# Fitting a nanobody to a YCII-related protein

The site on this YCII-related domain-containing protein from Deminuibacter soli posed a problem of mixed chemistry. A helical stretch placed acidic side chains close to methionine, proline and alanines, while a neighboring strand and loop offered a tyrosine and an arginine. A binder had to cover nonpolar surface without stranding the polar groups around it.

Target sequence: MGQFGCNLQVKSAIMFLLELTYKVSQAEVDERMPAHAAYLNASHDRGEVIFAGYKSPRTGGLIVANFNDKTAVECFVHKDPFYLGHVADYRIVEFSPQLGKELFGAAVQA

Starting nanobody: EVQLVESGGGLVQAGGSLRLSCVASGIILRYNGLAWYRQPPGNERDWVATIFADDTTYADSVKGRFTVSRDNAKNTLYLQMNSLEPEDTATYYCWDNKRNIWGQGTLVTVSS

Folding the sequences together gives this model.
């Protein structure tokens, strides 16, 4: 299946929806946001995070990610500055994309 | 290519005002979370203010004195700085959350 750690390199039909819910004030979130953004952008560049955005209202965020298994996505979550800094709670939902799967082709092949 | 370019910095006396601008190219800022940070001489970069959609947030040290805003027609982020203090002396950077992109910075020096 997957490789050891957070650097797994496997084509997968499984994806993950990650919901973040902020635990701190909006000011504290904004203070720490660049570290979180850098973490997400690096993961996006590796083809792991496919897309991400904010809930409306901005009480948290959503991430759609390509990881091989739950261990890999948990490793990703546990290294996020927002997790480490207790800025947000994560909820992880595994799903198999169906309708619209072709939109993820290039990203999930990375 | 995505670029953020700050301008409007300079030397100003305590109590004075400046307006900083950050013009974006290669992206449309309208939908992005945007922020100002500053780096005082010899210190780490500090958060100043964020605008996300219609929501604004400010660091306690600038609340009531600084106002962040966006002109979507000009693809430009602004920071209006009033009642400036010597402690506001820093290089000010704009930042785009979506792409995690920083501008080059504009120096603000507040003299007593």
């Amino acid at each position: 299946m997957g490789q050891f750690g957070c650097n797994l390199q496997v084509k997968s039909a499984i994806m993950f929806l990650l919901e973040l819910t902020y635990k701190v004030s909006q000011a504290e979130v904004d203070e720490r946001m660049p570290a979180h953004a850098a973490y997400l952008n690096a993961s996006h560049d590796r083809g792991e995070v496919i897309f991400a955005g904010y809930k409306s209202p901005r009480t948290g965020g959503l991430i759609v990610a390509n990881f091989n298994d739950k261990t890999a996505v948990e490793c990703f979550v546990h290294k996020d500055p927002f997790y480490l800094g207790h800025v947000a709670d994560y909820r992880i939902v595994e799903f198999s994309p169906q309708l619209g799967k072709e939109l993820f082709g290039a990203a999930v092949q990375a | 290519e995505v670029q953020l370019v700050e301008s409007g910095g300079g030397l100003v006396q305590a109590g004075g005002s400046l307006r900083l601008s950050c013009v974006a190219s290669g992206i449309i800022l309208r939908y992005n979370g945007l922020a100002w940070y500053r780096q005082p001489p010899g210190n780490e970069r500090d958060w100043v203010a964020t605008i996300f959609a219609d929501d604004t947030t400010y660091a306690d040290s600038v609340k009531g004195r600084f106002t962040v805003s966006r002109d979507n027609a000009k693809n430009t982020l602004y920071l209006q700085m009033n009642s400036l203090e010597p402690e506001d002396t820093a290089t000010y950077y704009c930042w785009d959350n979506k792409r995690n992109i920083w501008g080059q910075g504009t120096l603000v020096t507040v003299s007593s």

Residues are numbered sequentially along each chain, not by an antibody convention. All structures here, and every gain, loss or tie, are computational estimates rather than measurements.

At the start, the nanobody's framework residues Y37, W47 and W102 lay along the target's helical surface from A27 to P34, with CDR2 and CDR3 on either side. Each design was made from the best one so far, the incumbent, and compared with it. Replacements always refer to the nanobody.

## The CDR2 and CDR3 contacts

The first design was W95L/N97D. In CDR3, W95 had covered target M33, P34 and A37, and N97 had hydrogen-bonded to target Y54. Relative to the starting nanobody, predicted binding deteriorated sharply. No reliable pose emerged, so new contacts could not be read. Leucine may have been too small for that nonpolar patch, but the two replacements could not be separated.

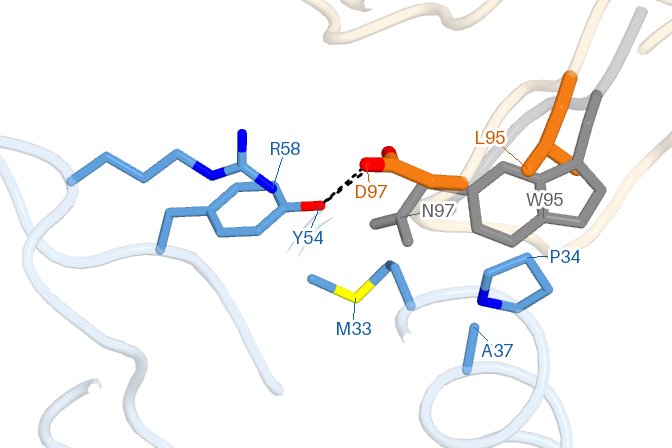
W95L and N97D near target M33, P34, A37, Y54 and R58, with old side chains gray, new ones orange and target residues blue. Throughout, dashed lines are the polar contacts of just the one model drawn; the description keeps to bonds found in a majority of the models.

T50Y/N97D changed the same asparagine along with T50, a CDR2 residue resting against target D30. The computed call was much worse. Again the nanobody had no dependable placement. A tyrosine ring might have crowded D30, although the aspartate shared by both designs was also a suspect.

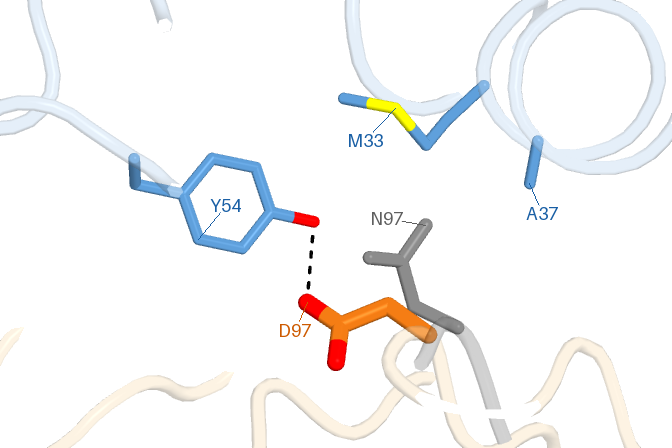
N97D near target M33, A37 and Y54.

In T57G/N100D, the outgoing T57 had touched target Q26 and hydrogen-bonded to D30, while N100 had lain against target A37 and A38. Following these replacements, the nanobody was predicted to bind far more weakly. Its pose was uncertain. Losing a hydroxyl and putting a charge beside alanines were both plausible costs, and the starting sequence remained the incumbent.

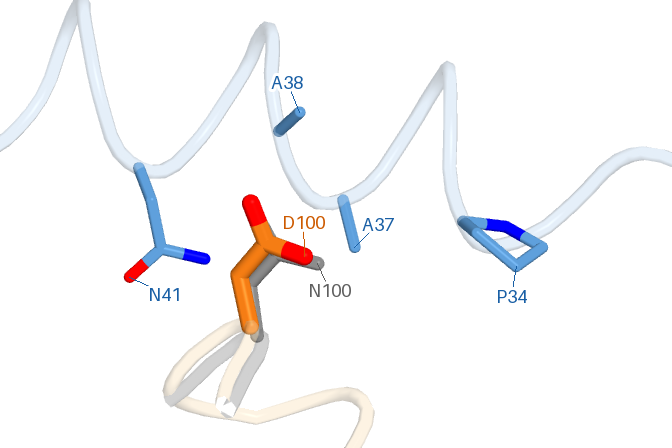
N100D, laid onto the earlier design's pose, near target P34, A37, A38 and N41.

## Around target D30, Y54 and R58

G33L/R99Y changed two residues that had done little at the interface: G33 in CDR1 made no consistent contact, and R99 in CDR3 only grazed target N41. Predicted binding improved greatly, and this design became the incumbent. L33 now rested against target Y54 and R58, T50 gained a hydrogen bond to target D30, and Y99 still only grazed N41. Leucine suits an aromatic ring and the hydrocarbon stem of an arginine, making it the likelier contributor, though it was not tested alone.

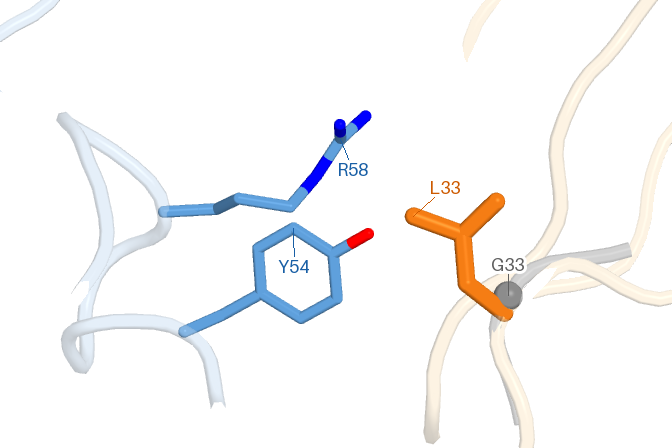
G33L beside target Y54 and R58.

T50L/T57K replaced two CDR2 threonines, both hydrogen-bonded to target D30 in the incumbent. The prediction came out much worse, with no trustworthy pose. Leucine cannot donate a side-chain hydrogen bond, and lysine, despite its complementary charge, may have been too long to stand in for a short hydroxyl.

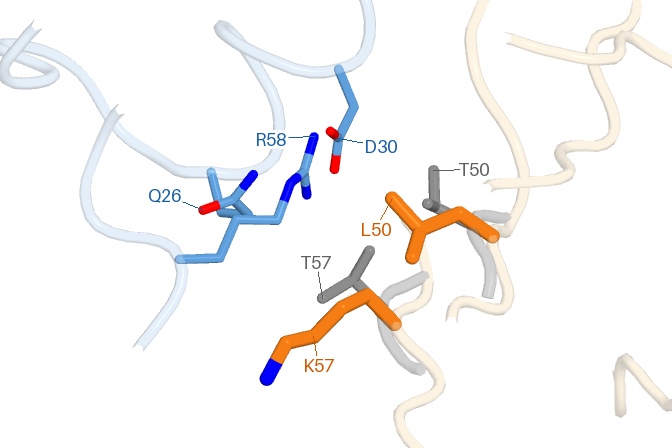
T50L and T57K near target Q26, D30 and R58.

L33N/Y99S exchanged the leucine against target Y54 and R58 and the tyrosine skimming N41. The nanobody was now expected to bind more weakly. N33 touched and hydrogen-bonded to Y54 but did not reach R58, S99 made no lasting contact, and T50 lost its bond to D30. A new hydrogen bond apparently did not repay these losses.

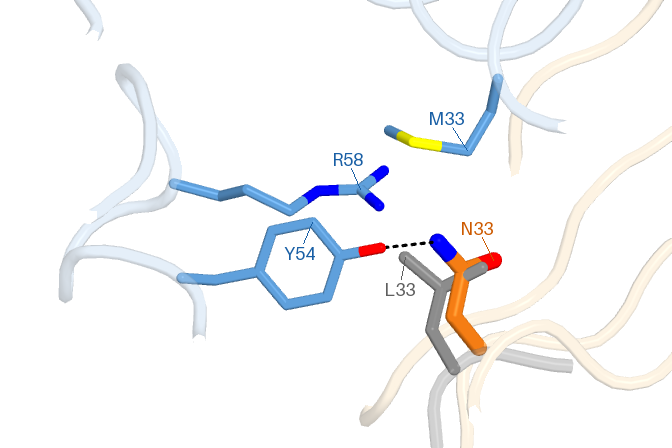
L33N near target M33, Y54 and R58.

## CDR3 and the neighboring aromatic contact

N97D/N100A altered the asparagine bonded to target Y54 and the one against target A37 and A38. Modelled binding improved, and both replacements joined G33L/R99Y in the new incumbent. D97 kept the bond to Y54 and also nestled against that residue, while A100 met A37 and N41. Backbone hydrogen bonds appeared between nanobody K98 and target N41, and between nanobody W47 and target E31.

A carboxylate is a good acceptor for a tyrosine hydroxyl, and alanine may have let the loop settle closer. Neither could take sole credit, but N97D, present in two earlier losses, was evidently acceptable in this company.

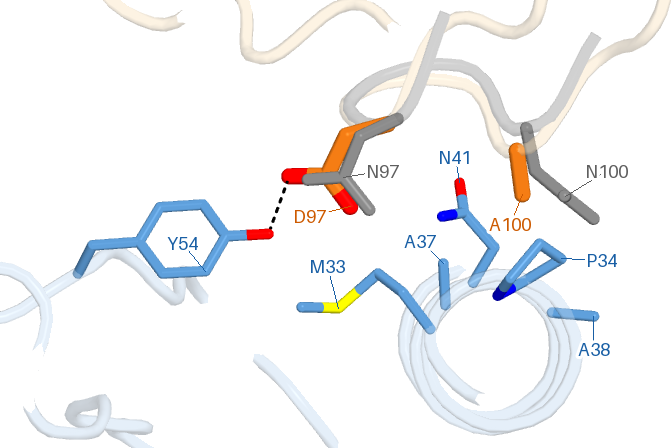
N97D and N100A among target M33, P34, A37, A38, N41 and Y54.

F52L/A53L turned to CDR2, where F52 had leaned on target Y54 and R58 and A53 had no regular partner. The computed call was about the same, so the incumbent stayed. L52 kept only the Y54 contact, and L53 remained unengaged. An aromatic ring at 52 seemed dispensable, perhaps because L33 also covered this patch.

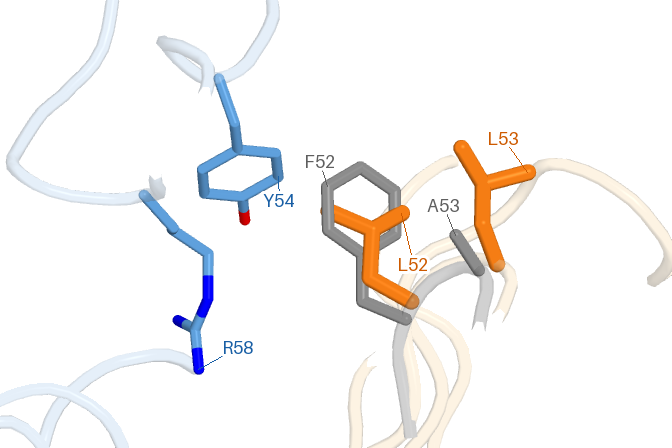
F52L and A53L near target Y54 and R58.

D97Q/Y99I replaced the aspartate bonded to target Y54 and the tyrosine at the edge of N41. The resulting nanobody was predicted to bind far more weakly. Yet Q97 kept the same kinds of contact with Y54, and I99 brushed N41 as before. The contacts did not explain the loss, though charge or loop shape might have mattered.

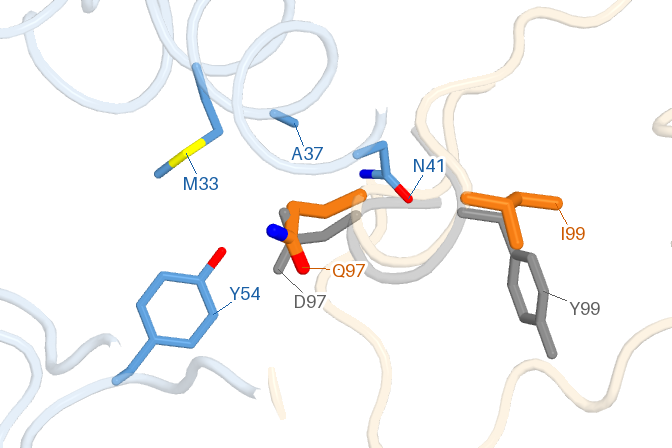
D97Q and Y99I near target M33, A37, N41 and Y54.

L33V/F52R changed both side chains covering target Y54 and R58. Against the incumbent, predicted binding fell steeply. V33 reached only Y54. R52 touched target Q26 and formed a salt bridge with D30, but also lay against the like-charged R58. The T50 bond to D30 and the W47 backbone bond to E31 disappeared, as did a close approach of nanobody D46 to E31. The salt bridge probably came at the price of repulsion and poorer nonpolar cover.

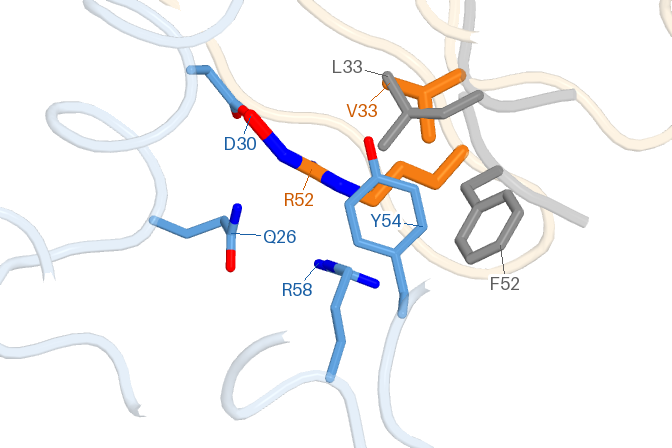
L33V and F52R near target Q26, D30, Y54 and R58.

## The helix at target A37 and N41

Before K98R/A100N, K98 had made a backbone hydrogen bond with target N41, and A100 had sat against A37 and N41. The computed verdict was worse. R98 only skimmed N41, and the restored N100 returned to A37 and A38. Since arginine has the same backbone as lysine, the missing bond suggested a shift in the loop, which either replacement might have caused.

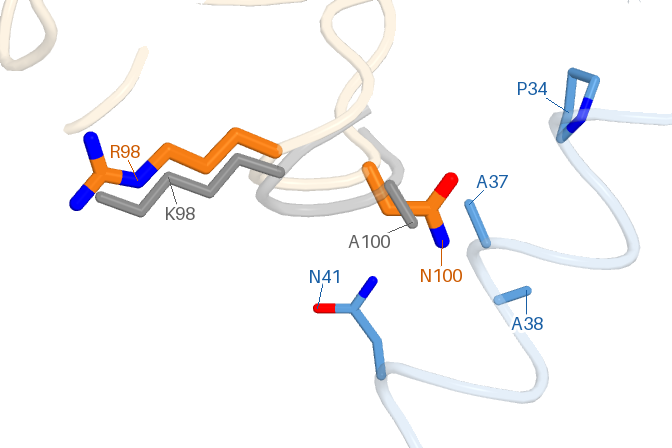
K98R and A100N near target P34, A37, A38 and N41.

L33V/A100Y shortened the leucine on target Y54 and R58 and enlarged the alanine on A37 and N41. Afterward, expected binding was much weaker. V33 again missed R58, and Y100 made only glancing contact with N41. Nanobody T57 picked up target Q26, but the backbone bonds of W47 and K98 were lost and D46 moved away from target E31. The bulky ring may have displaced the nanobody, compounding the shorter reach at 33.

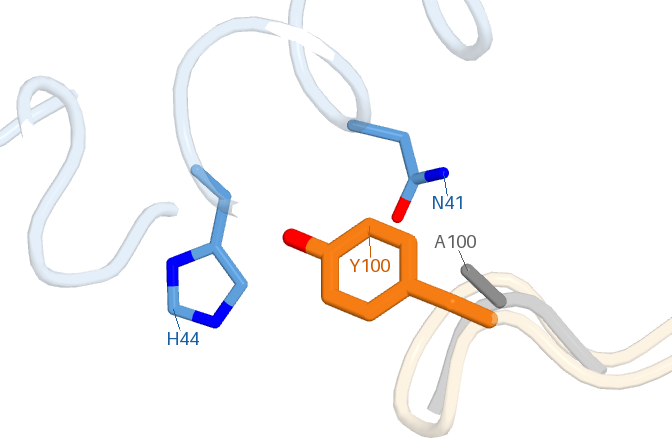
A100Y near target N41 and H44, with the old binder laid onto the new pose.

W95F/A100F put phenylalanine in place of the tryptophan spanning target M33, P34 and A37 and the alanine beside A37 and N41. Modelled binding deteriorated greatly. F95 retained only P34, although F100 touched A37, A38 and N41. Nanobody T57 met target Q26, D97 no longer pressed against Y54, and W47 lost its bond to E31 as D46 drew away. As with leucine earlier, a smaller residue seemed a poor substitute for W95, though bulk at 100 may have shared the blame.

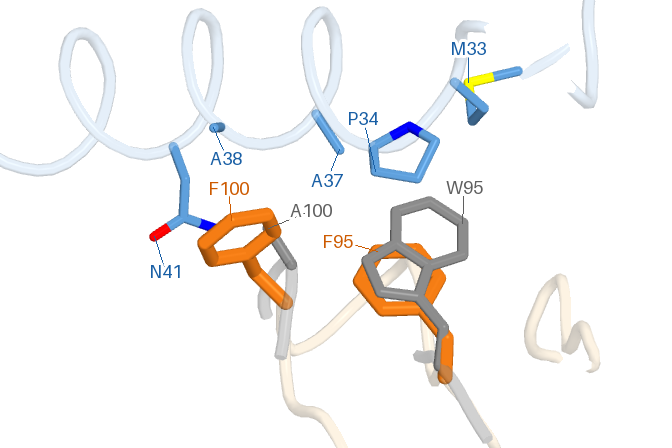
W95F and A100F near target M33, P34, A37, A38 and N41.

T57L/A100M replaced a threonine that by then only brushed target D30 and R58, together with the alanine on A37 and N41. The predicted call was far worse. L57 reached target Q26 and A27, and M100 contacted A37, L40 and N41, but the backbone bonds of W47 and K98 vanished. The larger side chains may have gained contacts while propping the two backbones apart.

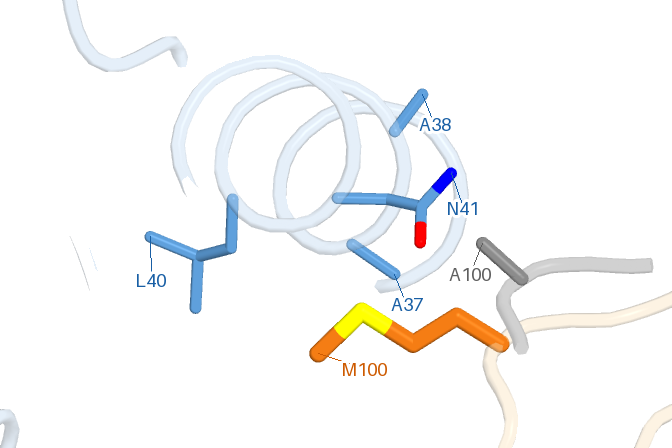
A100M near target A37, A38, L40 and N41.

## Polar partners for target D30 and Y54

L33H/T50V changed the leucine on target Y54 and R58 and the threonine bonded to D30. With these replacements, computed binding was far weaker. H33 kept both neighbors and added a hydrogen bond to Y54, whereas V50 scarcely met D30. Valine resembles threonine in shape but lacks its hydroxyl, so the lost bond was a plausible cause, as was the greater polarity at 33.

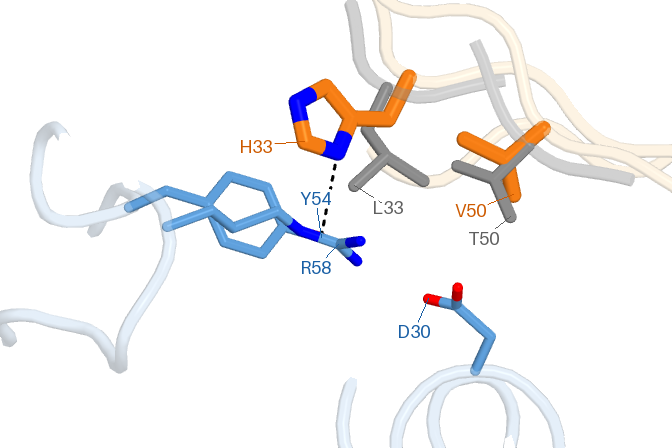
L33H and T50V near target D30, Y54 and R58.

L33Q/D97T altered two partners of target Y54: the leucine that also touched R58, and the hydrogen-bonded aspartate. Predicted binding dropped sharply. Q33 lay against Y54 and bonded to both Y54 and R58. T97 left Y54 for target M33, with which W95 lost contact. Once again, polar bonds at 33 accompanied a loss, although the disturbed CDR3 could also have accounted for it.

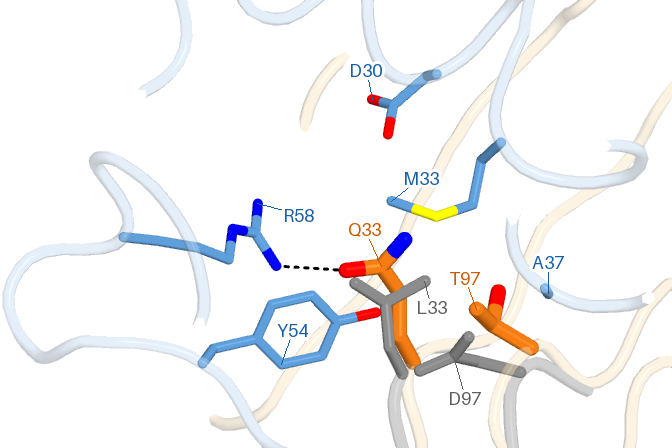
L33Q and D97T near target D30, M33, A37, Y54 and R58.

T50R/D97E lengthened the residues hydrogen-bonded to target D30 and Y54, respectively. The modelled result was worse. E97 preserved the Y54 contacts. R50 formed a salt bridge with D30 but pressed against target R58, which both L33 and F52 ceased to touch. As at position 52, an arginine seemed unable to engage D30 without disturbing the positive charge nearby.

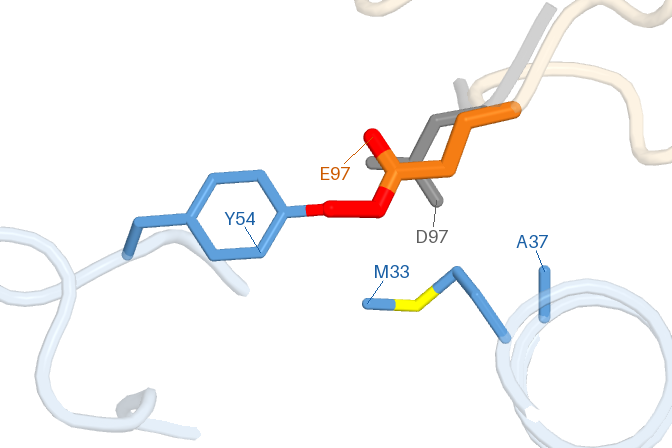
D97E near target M33, A37 and Y54.

D97T/A100P replaced the aspartate on target Y54 and the alanine against A37 and N41. Following this pair, the nanobody was expected to bind more weakly. Here T97 did bond to Y54 and made a backbone bond with N41, but K98 lost its own bond to N41, and P100 had no stable contact. Proline's constrained backbone may have reshaped the loop.

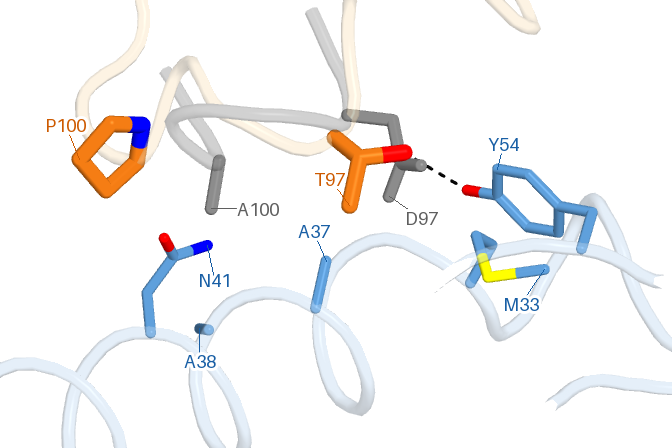
D97T and A100P near target M33, A37, A38, N41 and Y54.

## What the target asked of a binder

The best design overall carried G33L/N97D/R99Y/N100A. It was predicted to bind far better than the starting nanobody, with a confidently modelled interface.

Final nanobody: EVQLVESGGGLVQAGGSLRLSCVASGIILRYNLLAWYRQPPGNERDWVATIFADDTTYADSVKGRFTVSRDNAKNTLYLQMNSLEPEDTATYYCWDDKYAIWGQGTLVTVSS

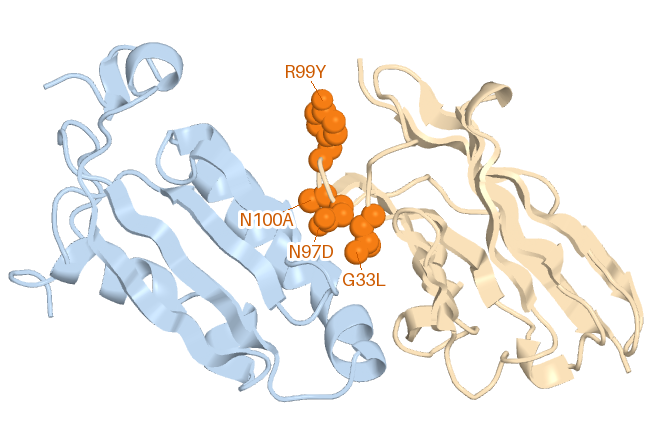
The final complex, with the target pale blue, the nanobody pale orange and side chains that differ from the start shown as orange spheres.

Because replacements came in pairs, the preferences at single positions remain inferences. The predictions favored a broad nonpolar cover for target M33, P34 and A37, supplied by W95 and supported by framework Y37, W47 and W102, which were never varied. Over target Y54 and R58 they favored leucine at 33 and a hydrophobic residue at 52, where phenylalanine and leucine looked comparable.

The preferred polar partners were short: threonine at 50 for target D30, and aspartate at 97 for target Y54. Alanine at 100 went with the backbone bond between K98 and target N41. Tyrosine stayed at 99, although its slight contact revealed no clear role.

The predictions argued against smaller residues at 95, bulk or proline at 100, shorter or polar substitutes for L33, and arginines close to target R58. Added hydrogen bonds and salt bridges were no guarantee of progress, and the modelled site seemed to reward side chains that fitted without disturbing their neighbors.